Researcher: The target is the bacterial ribonuclease P protein component: MVSLGGFNTLKLHKEFQYVYKKGKNQHTASVVLFYLPQDGIRKVGFTATKKLGNAVKRNRAKRRMRACFCEFSPDLKDGIYIFVAKIALFDTSHENFKNDFKKVLYRAKTIA

The starting antibody Fv, numbered sequentially along each chain (H: heavy, L: light, target residues unprefixed), is: VH: QVQLQQSGPRLVRPSQTLSLTCAISGDSIASNFVSWNWIRQSPSRGLEWLGYTLSLGSWFNDYAVSVKSRITVNPDTSRNQFTLQLNSVTPEDTALYYCARTDLVTNEHYWGQGTLVTVSS VL: QSALTQPASVSGSPGQSITISCTGTSSEIGIYPLFSWYQQHPDKAPKVLLYYSKNRQSGVSSRFSGSKSGNTASLTISGLQAEDQADYHCSSLGENFPLVFGGGTKLTVL

Here is the predicted structure of the unmutated complex.
């Protein structure tokens, strides 16, 4: 089990489905956040669907999301976070992707 | 290539239920991160989003406040289609109805051909 | 009535540039609205031009460009051509993926 910035990584399909069903989502051109507030729980998941391309592309998308998450994780509220990569991520600079990532976190009111 | 083909009655009496179907080819309705929307257009209101069914591994729905008490959007995976049901219609529901697919990962957009529905006695 | 306000009509001459505005309020579309623009010719379904304010859909001419400032989006059509005569709609995508549309703008090419 991988720990990322003080958060445990989601592993089970049913955990993802629960957050999709019960959480609220925030949306940008390059990334989507599903957030479920839950005191005492700090979990994070990353989704890169096959629509993004081959395994190399999907792994790159996940690396970019993980890197951004680690930068913001010290300031985040408890809960369960799922980030979903959009295809535009591959044509988005690091700074613009980081700005999109910050926007979803801010709009979800996750910054403590 | 994804195509959306609409069908359903073009005349509905007031107080009845408007039912439309959108058949999908070139994709599965169960494709994850795809919203399946109903949108209508009239001279008085322009384009108006009515609601969707959204596939995220399971099914999620949301509806416009203006129709929320009367609307249902359902996926039908066995027929690869989705439906609109709008209850208790009035002449104000007369409009050109579109179904639309939005892919939340790729931003691909596909619209059906439109169905003009008249609500009159 | 519409959550997004567009001018009812605009006009321009071939070769000119025109701009169509789309303005909402934070209460209707949130504080980070994601605007899209659609072109609709008579008796046709709307066609997506721009999504998320400035990103062109694949196959859309670079003559179409978009910008956003706060709750106002702008569609600019440069090098206006006769086939640009159409209705133009804006929409906003908010929380949980609802769509809100403007009232539409009729563009006349003189």
């Amino acid at each position: 089990m991988v720990s990322l910035g003080g958060f445990n990584t989601l592993k089970l399909h049913k955990e993802f489905q629960y957050v999709y069903k019960k959480g609220k989502n925030q949306h940008t051109a390059s990334v989507v956040l599903f957030y479920l507030p839950q005191d005492g729980i700090r979990k994070v998941g990353f989704t890169a669907t096959k629509k993004l391309g081959n395994a190399v592309k999907r792994n790159r998308a996940k690396r970019r999301m993980r890197a951004c998450f680690c930068e913001f994780s010290p300031d985040l509220k408890d809960g369960i976070y799922i980030f979903v990569a959009k295809i535009a991520l591959f044509d988005t600079s690091h700074e613009n992707f980081k700005n999109d990532f910050k926007k979803v976190l801010y709009r979800a009111k996750t910054i403590a | 290539q994804v195509q959306l083909q609409q069908s359903g009655p073009r005349l509905v009496r007031p107080s009845q239920t408007l039912s439309l179907t959108c058949a999908i080819s070139g994709d599965s309705i169960a494709s994850n991160f795809v919203s399946w929307n109903w949108i209508r257009q009239s001279p008085s209101r322009g384009l108006e989003w009515l609601g969707y069914t959204l596939s995220l591994g399971s099914w999620f729905n949301d509806y416009a406040v203006s129709v929320k008490s009367r609307i249902t959007v359902n996926p039908d995976t066995s027929r690869n289609q989705f439906t609109l049901q709008l209850n208790s219609v009035t002449p104000e529901d007369t409009a050109l109805y579109y179904c639309a697919r939005t892919d939340l990962v790729t931003n691909e957009h596909y619209w059906g051909q439109g169905t003009l529905v008249t609500v009159s006695s | 009535q519409s959550a997004l306000t567009q001018p009812a009509s605009v006009s321009g001459s071939p070769g000119q540039s025109i701009t169509i505005s789309c303005t909402g309020t934070s209460s209707e579309i949130g504080i980070y609205p994601l605007f899209s623009w659609y072109q609709q010719h008579p008796d046709k379904a709307p066609k997506v031009l721009l999504y998320y304010s400035k990103n062109r859909q694949s196959g859309v001419s670079s003559r179409f460009s978009g910008s956003k400032s706060g709750n106002t989006a702008s569609l600019t059509i440069s090098g206006l051509q006769a086939e640009d005569q159409a209705d133009y709609h804006c929409s906003s995508l908010g929380e949980n993926f609802p769509l809100v549309f403007g009232g539409g703008t009729k563009l006349t090419v003189l």

Modeller: Every structure and effect described here is computed by modelling the interface, not measured.

Researcher: What does L:Y32S do?

Modeller: This mutant is expected to be a stronger binder and becomes the reference, the design that further swaps build on. In CDR-L1, L:Tyr32 lies against Lys103 and Tyr106 and makes a backbone hydrogen bond with Arg107. Serine keeps only the Lys103 contact. Several contacts shift around Lys86 to Ala88, so the smaller side chain may let the antibody settle differently.

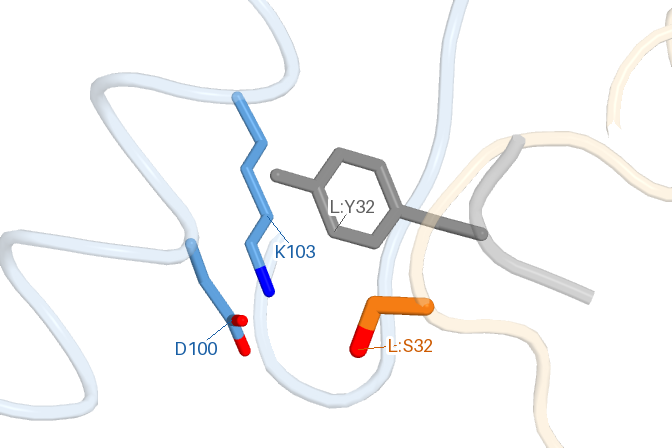
L:Y32S near Asp100 and Lys103, with the old binder laid onto the new pose, the old side chain gray, the new one orange and target residues blue. These views use one predicted model apiece and draw its polar contacts as dashes; the text follows the consensus of the predictions, so the two can differ.

Researcher: What about H:V105I with L:I31A?

Modeller: Predicted binding is about the same, so the reference stays. In CDR-H3, H:Ile105 trades valine's Lys86 contact for Thr49, keeping Lys51 and the backbone hydrogen bond to Ile87. L:Ile31 rests on Lys103 and Arg107, whereas alanine only grazes Arg107. A gain and a loss may cancel.

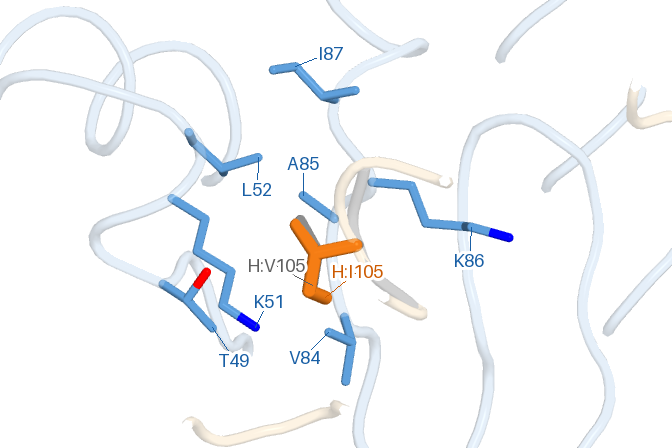
H:V105I among Thr49, Lys51, Lys86 and Ile87.

Researcher: And H:G57L with L:I31P?

Modeller: The pair is predicted to stabilize the complex and is carried forward. In CDR-H2, H:Gly57 hardly reaches Gln17, but leucine nestles against His13, Phe16, Gln17 and Tyr20, with a backbone hydrogen bond to Gln17 that replaces those of its neighbours. Covering this partly aromatic helix face plausibly helps. L:Pro31 keeps isoleucine's contacts, while L:Ser32 gains hydrogen bonds to Asp100 and the Ala29 backbone. Either swap could be responsible.

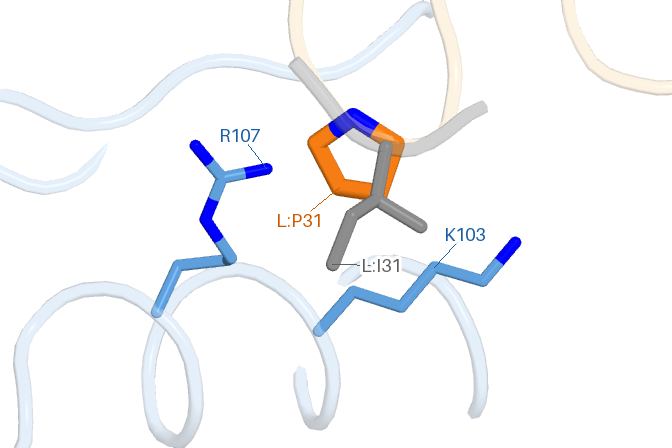
L:I31P beside Lys103 and Arg107.

Researcher: How does H:V105I fare with L:N55K?

Modeller: A stronger binder is expected, and this becomes the reference. Isoleucine's extra carbon adds Thr49 while preserving the Lys51 and Ile87 contacts, though H:Thr106 leaves Ile87. In CDR-L2, L:Asn55 has no lasting contact and lysine just brushes Ile87. The added packing is a plausible cause, but neither swap is tested alone.

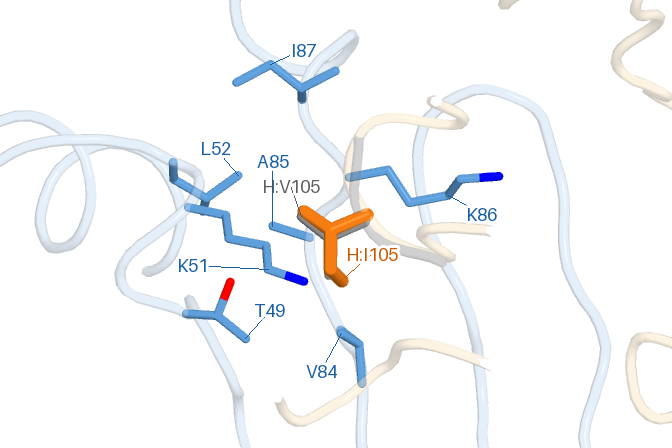
H:V105I with Thr49, Lys51, Leu52 and Ile87.

Researcher: What happens with H:S31N and L:L34A?

Modeller: Predicted stability hardly moves, and neither is kept. In CDR-H1, asparagine turns serine's glancing contact with Lys51 into a hydrogen bond, and H:Arg101 no longer sits near that like charge. L:Ala34 meets Ala29 as leucine does, while L:Tyr52 loses its hydrogen bond to Ala88. The new bond may be worth little because it competes with water.

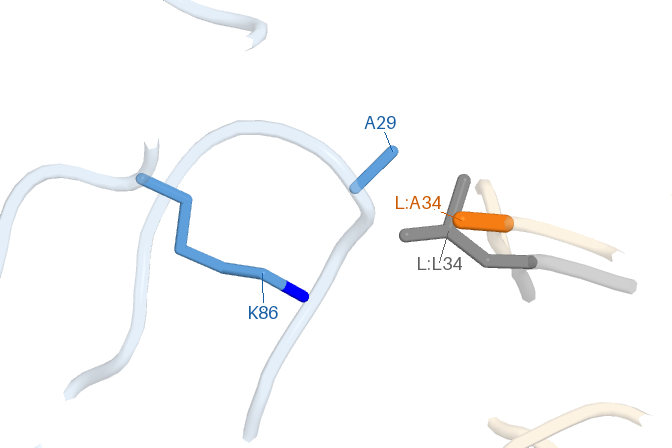
L:L34A near Ala29 and Lys86.

Researcher: What does H:T102L do?

Modeller: It is expected to bind much like the reference, which stays. Neither threonine nor leucine at this CDR-H3 position makes a persistent contact with the target.

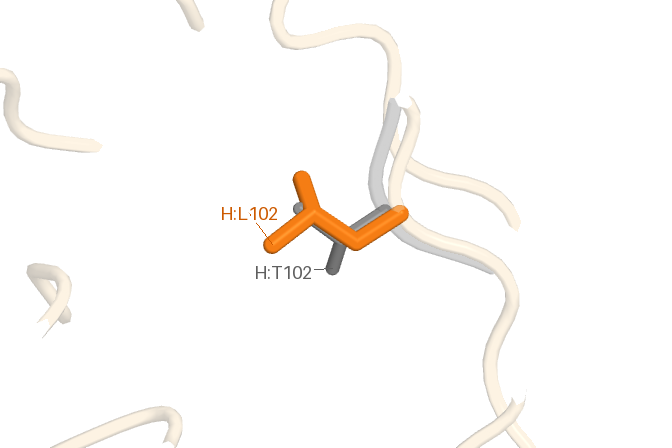
H:T102L, with no target residue close enough to draw.

Researcher: And H:F60H together with H:L104I?

Modeller: The complex is predicted to be about as stable, so both are set aside. Histidine in CDR-H2 lies against Tyr20 and Lys21 as phenylalanine does, one flat ring replacing another. In CDR-H3, H:Leu104 skims Lys86, and isoleucine adds only a faint touch on Val32. A new hydrogen bond from L:Glu95 to Gln26 brings no evident benefit.

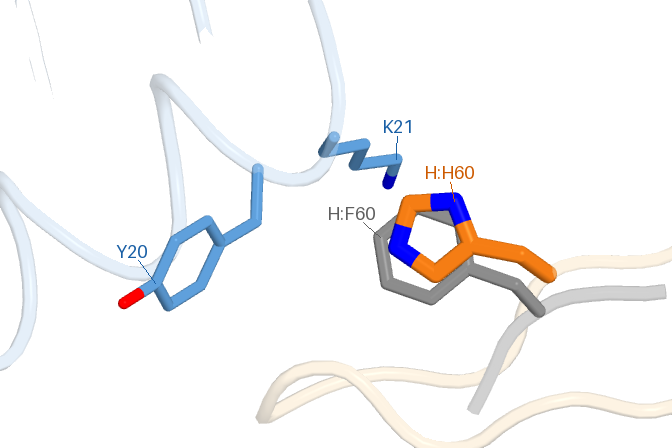
H:F60H beside Tyr20 and Lys21.

Researcher: What about H:S31N with L:E95K?

Modeller: No real change in binding is predicted, and the reference holds. H:Asn31 again hydrogen-bonds to Lys51. In CDR-L3, L:Glu95 only brushes Asn25 and His27, and lysine only His27, which may be why reversing the charge matters so little.

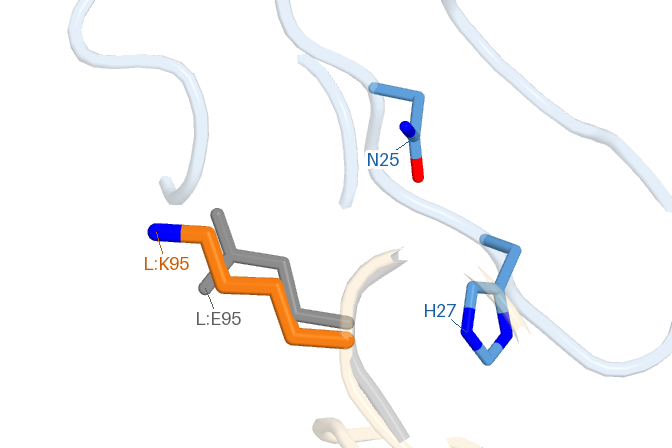
L:E95K near Asn25 and His27.

Researcher: How do H:T102W and L:P31A fare?

Modeller: They are predicted to destabilize the complex greatly and are dropped. L:Ala31 exchanges proline's packing against Lys103 and Arg107 for a backbone hydrogen bond with Arg107. Nearby, L:Ser26 loses its bond to Arg107 and L:Ser32 its hold on Thr28 and Ala29, as other light-chain residues meet His27 and Thr28.

H:Trp102, like threonine, makes no lasting target contact. Since leucine is tolerated there, tryptophan's bulk may disturb the antibody's own loops, but its effect cannot be separated from losing proline.

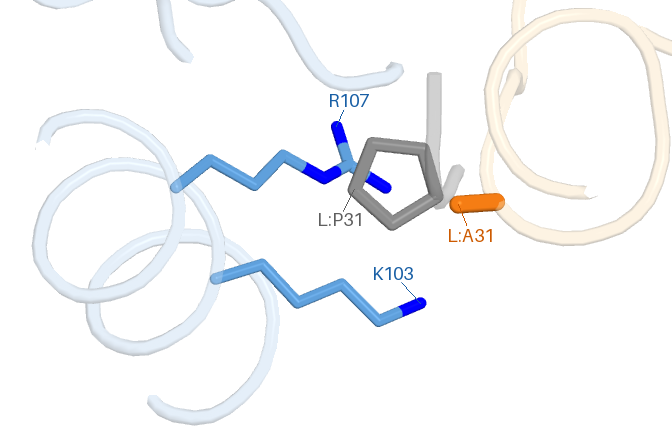
L:P31A beside Lys103 and Arg107.

Researcher: And L:P31Y with L:Y52W?

Modeller: This mutant is expected to be a weaker binder, so the reference stands. L:Tyr31 lies along Arg107 and makes a backbone hydrogen bond with it, but lacks proline's Lys103 contact. In CDR-L2, L:Trp52 still covers Ile87 and Ala88, yet loses tyrosine's hydrogen bonds to the Ala29 and Ala88 backbones, presumably for want of the hydroxyl. Either loss could matter.

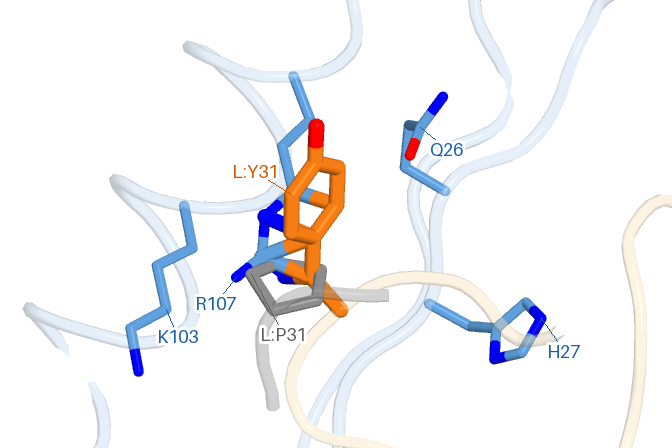
L:P31Y with Gln26, His27, Lys103 and Arg107.

Researcher: What do L:G30V and L:S32G do?

Modeller: Predicted binding stays level, and neither is adopted. L:Gly30 barely reaches Arg107, while valine rests on His27. L:Gly32 gives up serine's Thr28 packing and hydrogen bonds to Ala29 and Asp100. Arg107 loses its bond with L:Ser26 but gains a salt bridge with L:Glu95. Either the gains compensate or these hydrogen bonds contribute little.

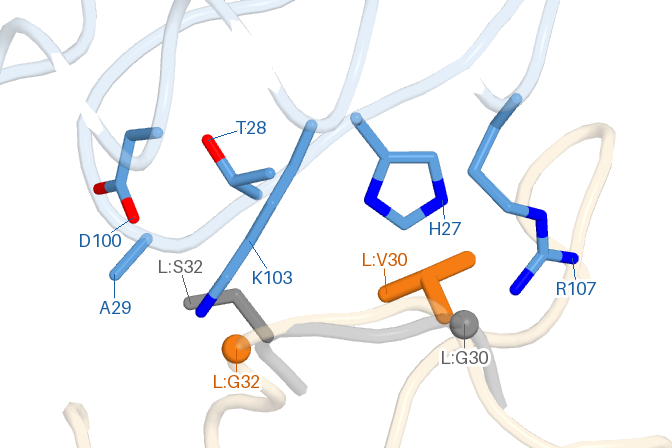
L:S32G and L:G30V among His27, Thr28, Ala29, Asp100 and Arg107.

Researcher: What about L:S26D with L:S32Q?

Modeller: The pair is predicted neither to stabilize nor to destabilize the complex, and is left out. L:Asp26 retains serine's backbone hydrogen bond with Arg107 without adding a salt bridge. L:Gln32 keeps Thr28 and Ala29 and trades the Asp100 bond for contact with Lys103, suggesting that bond is replaceable.

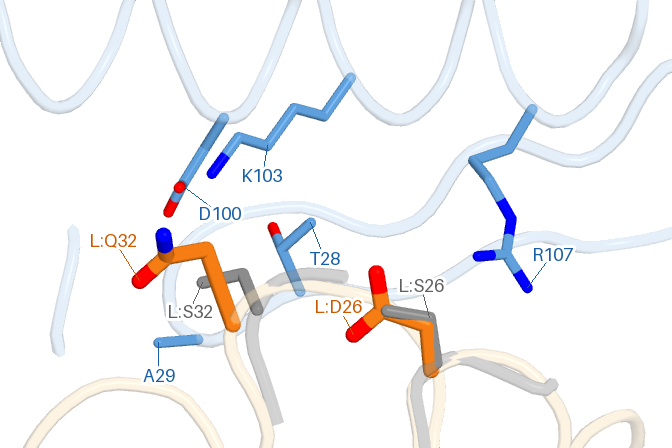
L:S32Q and L:S26D with Thr28, Ala29, Asp100, Lys103 and Arg107.

Researcher: What does L:L34A do alone?

Modeller: Expected binding is much the same, so leucine stays. Shortening this CDR-L1 side chain loosens its contact with Ala29. L:Tyr52 now presses on Ala29, perhaps filling in, although it loses its Ala88 hydrogen bond and H:Phe33 parts from Phe34.

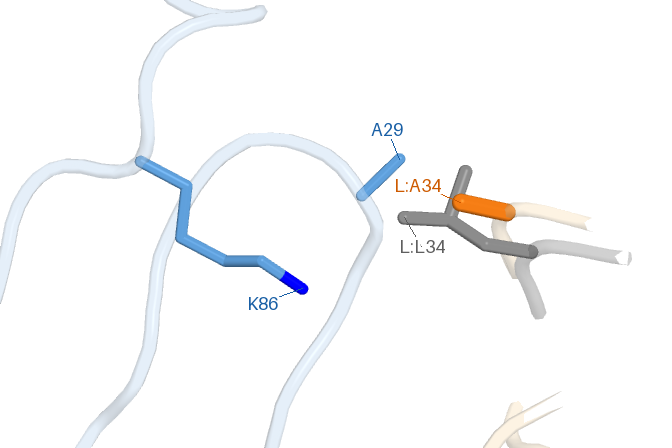
L:L34A beside Ala29 and Lys86.

Researcher: And H:F60H alone?

Modeller: It leaves predicted stability essentially unchanged and is not kept. Histidine holds Lys21 but loses phenylalanine's contact with Tyr20, which therefore seems dispensable at this position.

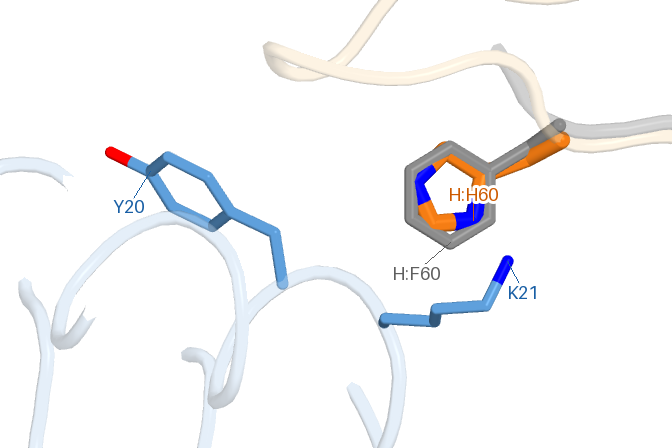
H:F60H near Tyr20 and Lys21.

Researcher: How about H:L104I by itself?

Modeller: This mutant is expected to bind about as well as the reference, which is retained. Both isomers only skim Lys86, and isoleucine's light touch on Val32 probably buries too little surface to matter.

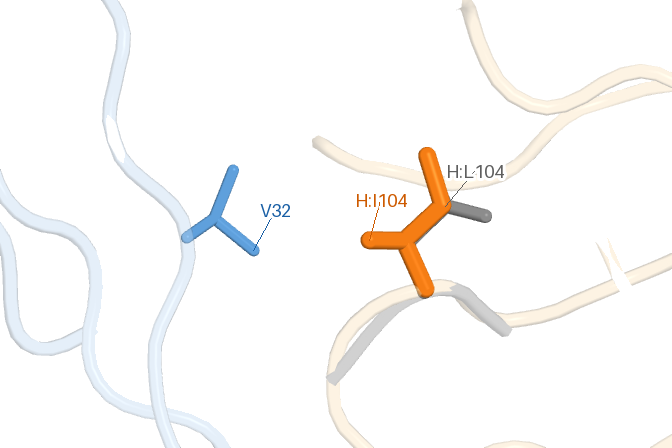
H:L104I near Val32.

Researcher: Which design is best overall?

Modeller: The one carrying H:G57L, H:V105I, L:I31P, L:Y32S and L:N55K. It is expected to be a much stronger binder than the start, and its interface is confidently predicted. Its sequence is: VH: QVQLQQSGPRLVRPSQTLSLTCAISGDSIASNFVSWNWIRQSPSRGLEWLGYTLSLLSWFNDYAVSVKSRITVNPDTSRNQFTLQLNSVTPEDTALYYCARTDLITNEHYWGQGTLVTVSS VL: QSALTQPASVSGSPGQSITISCTGTSSEIGPSPLFSWYQQHPDKAPKVLLYYSKKRQSGVSSRFSGSKSGNTASLTISGLQAEDQADYHCSSLGENFPLVFGGGTKLTVL

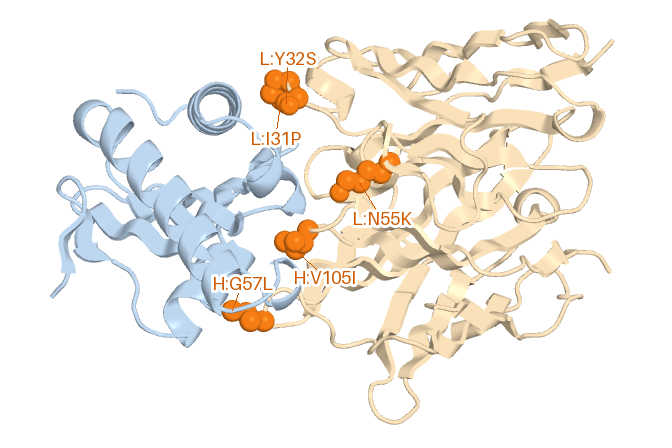
The whole final complex, with the target pale blue, the binder pale orange and side chains that differ from the start as orange spheres.

Researcher: What does this target want from a binder?

Modeller: The predictions favor hydrophobic side chains around Tyr20 and Phe34. H:Phe33, H:Leu56 and L:Phe97 supply them, though none is varied here, and H:Leu57 extends the patch to His13 and Phe16. At Lys51, the favored design combines a salt bridge from H:Asp103 with packing from H:Ile105, which also reaches Thr49 and bonds to the Ile87 backbone.

On the light chain, they favor serine over tyrosine at L:32, the only gain traced to a single swap, with glycine and glutamine tolerated in paired mutants. They also favor keeping L:Pro31 against Lys103 and Arg107, and L:Tyr52 bridging the Ala29 and Ala88 backbones.

The combinations to avoid are H:T102W with L:P31A and L:P31Y with L:Y52W, both of which remove the proline and add aromatic bulk. The swaps tried at H:31, H:60, H:104, L:34 and L:95 offer no predicted gain.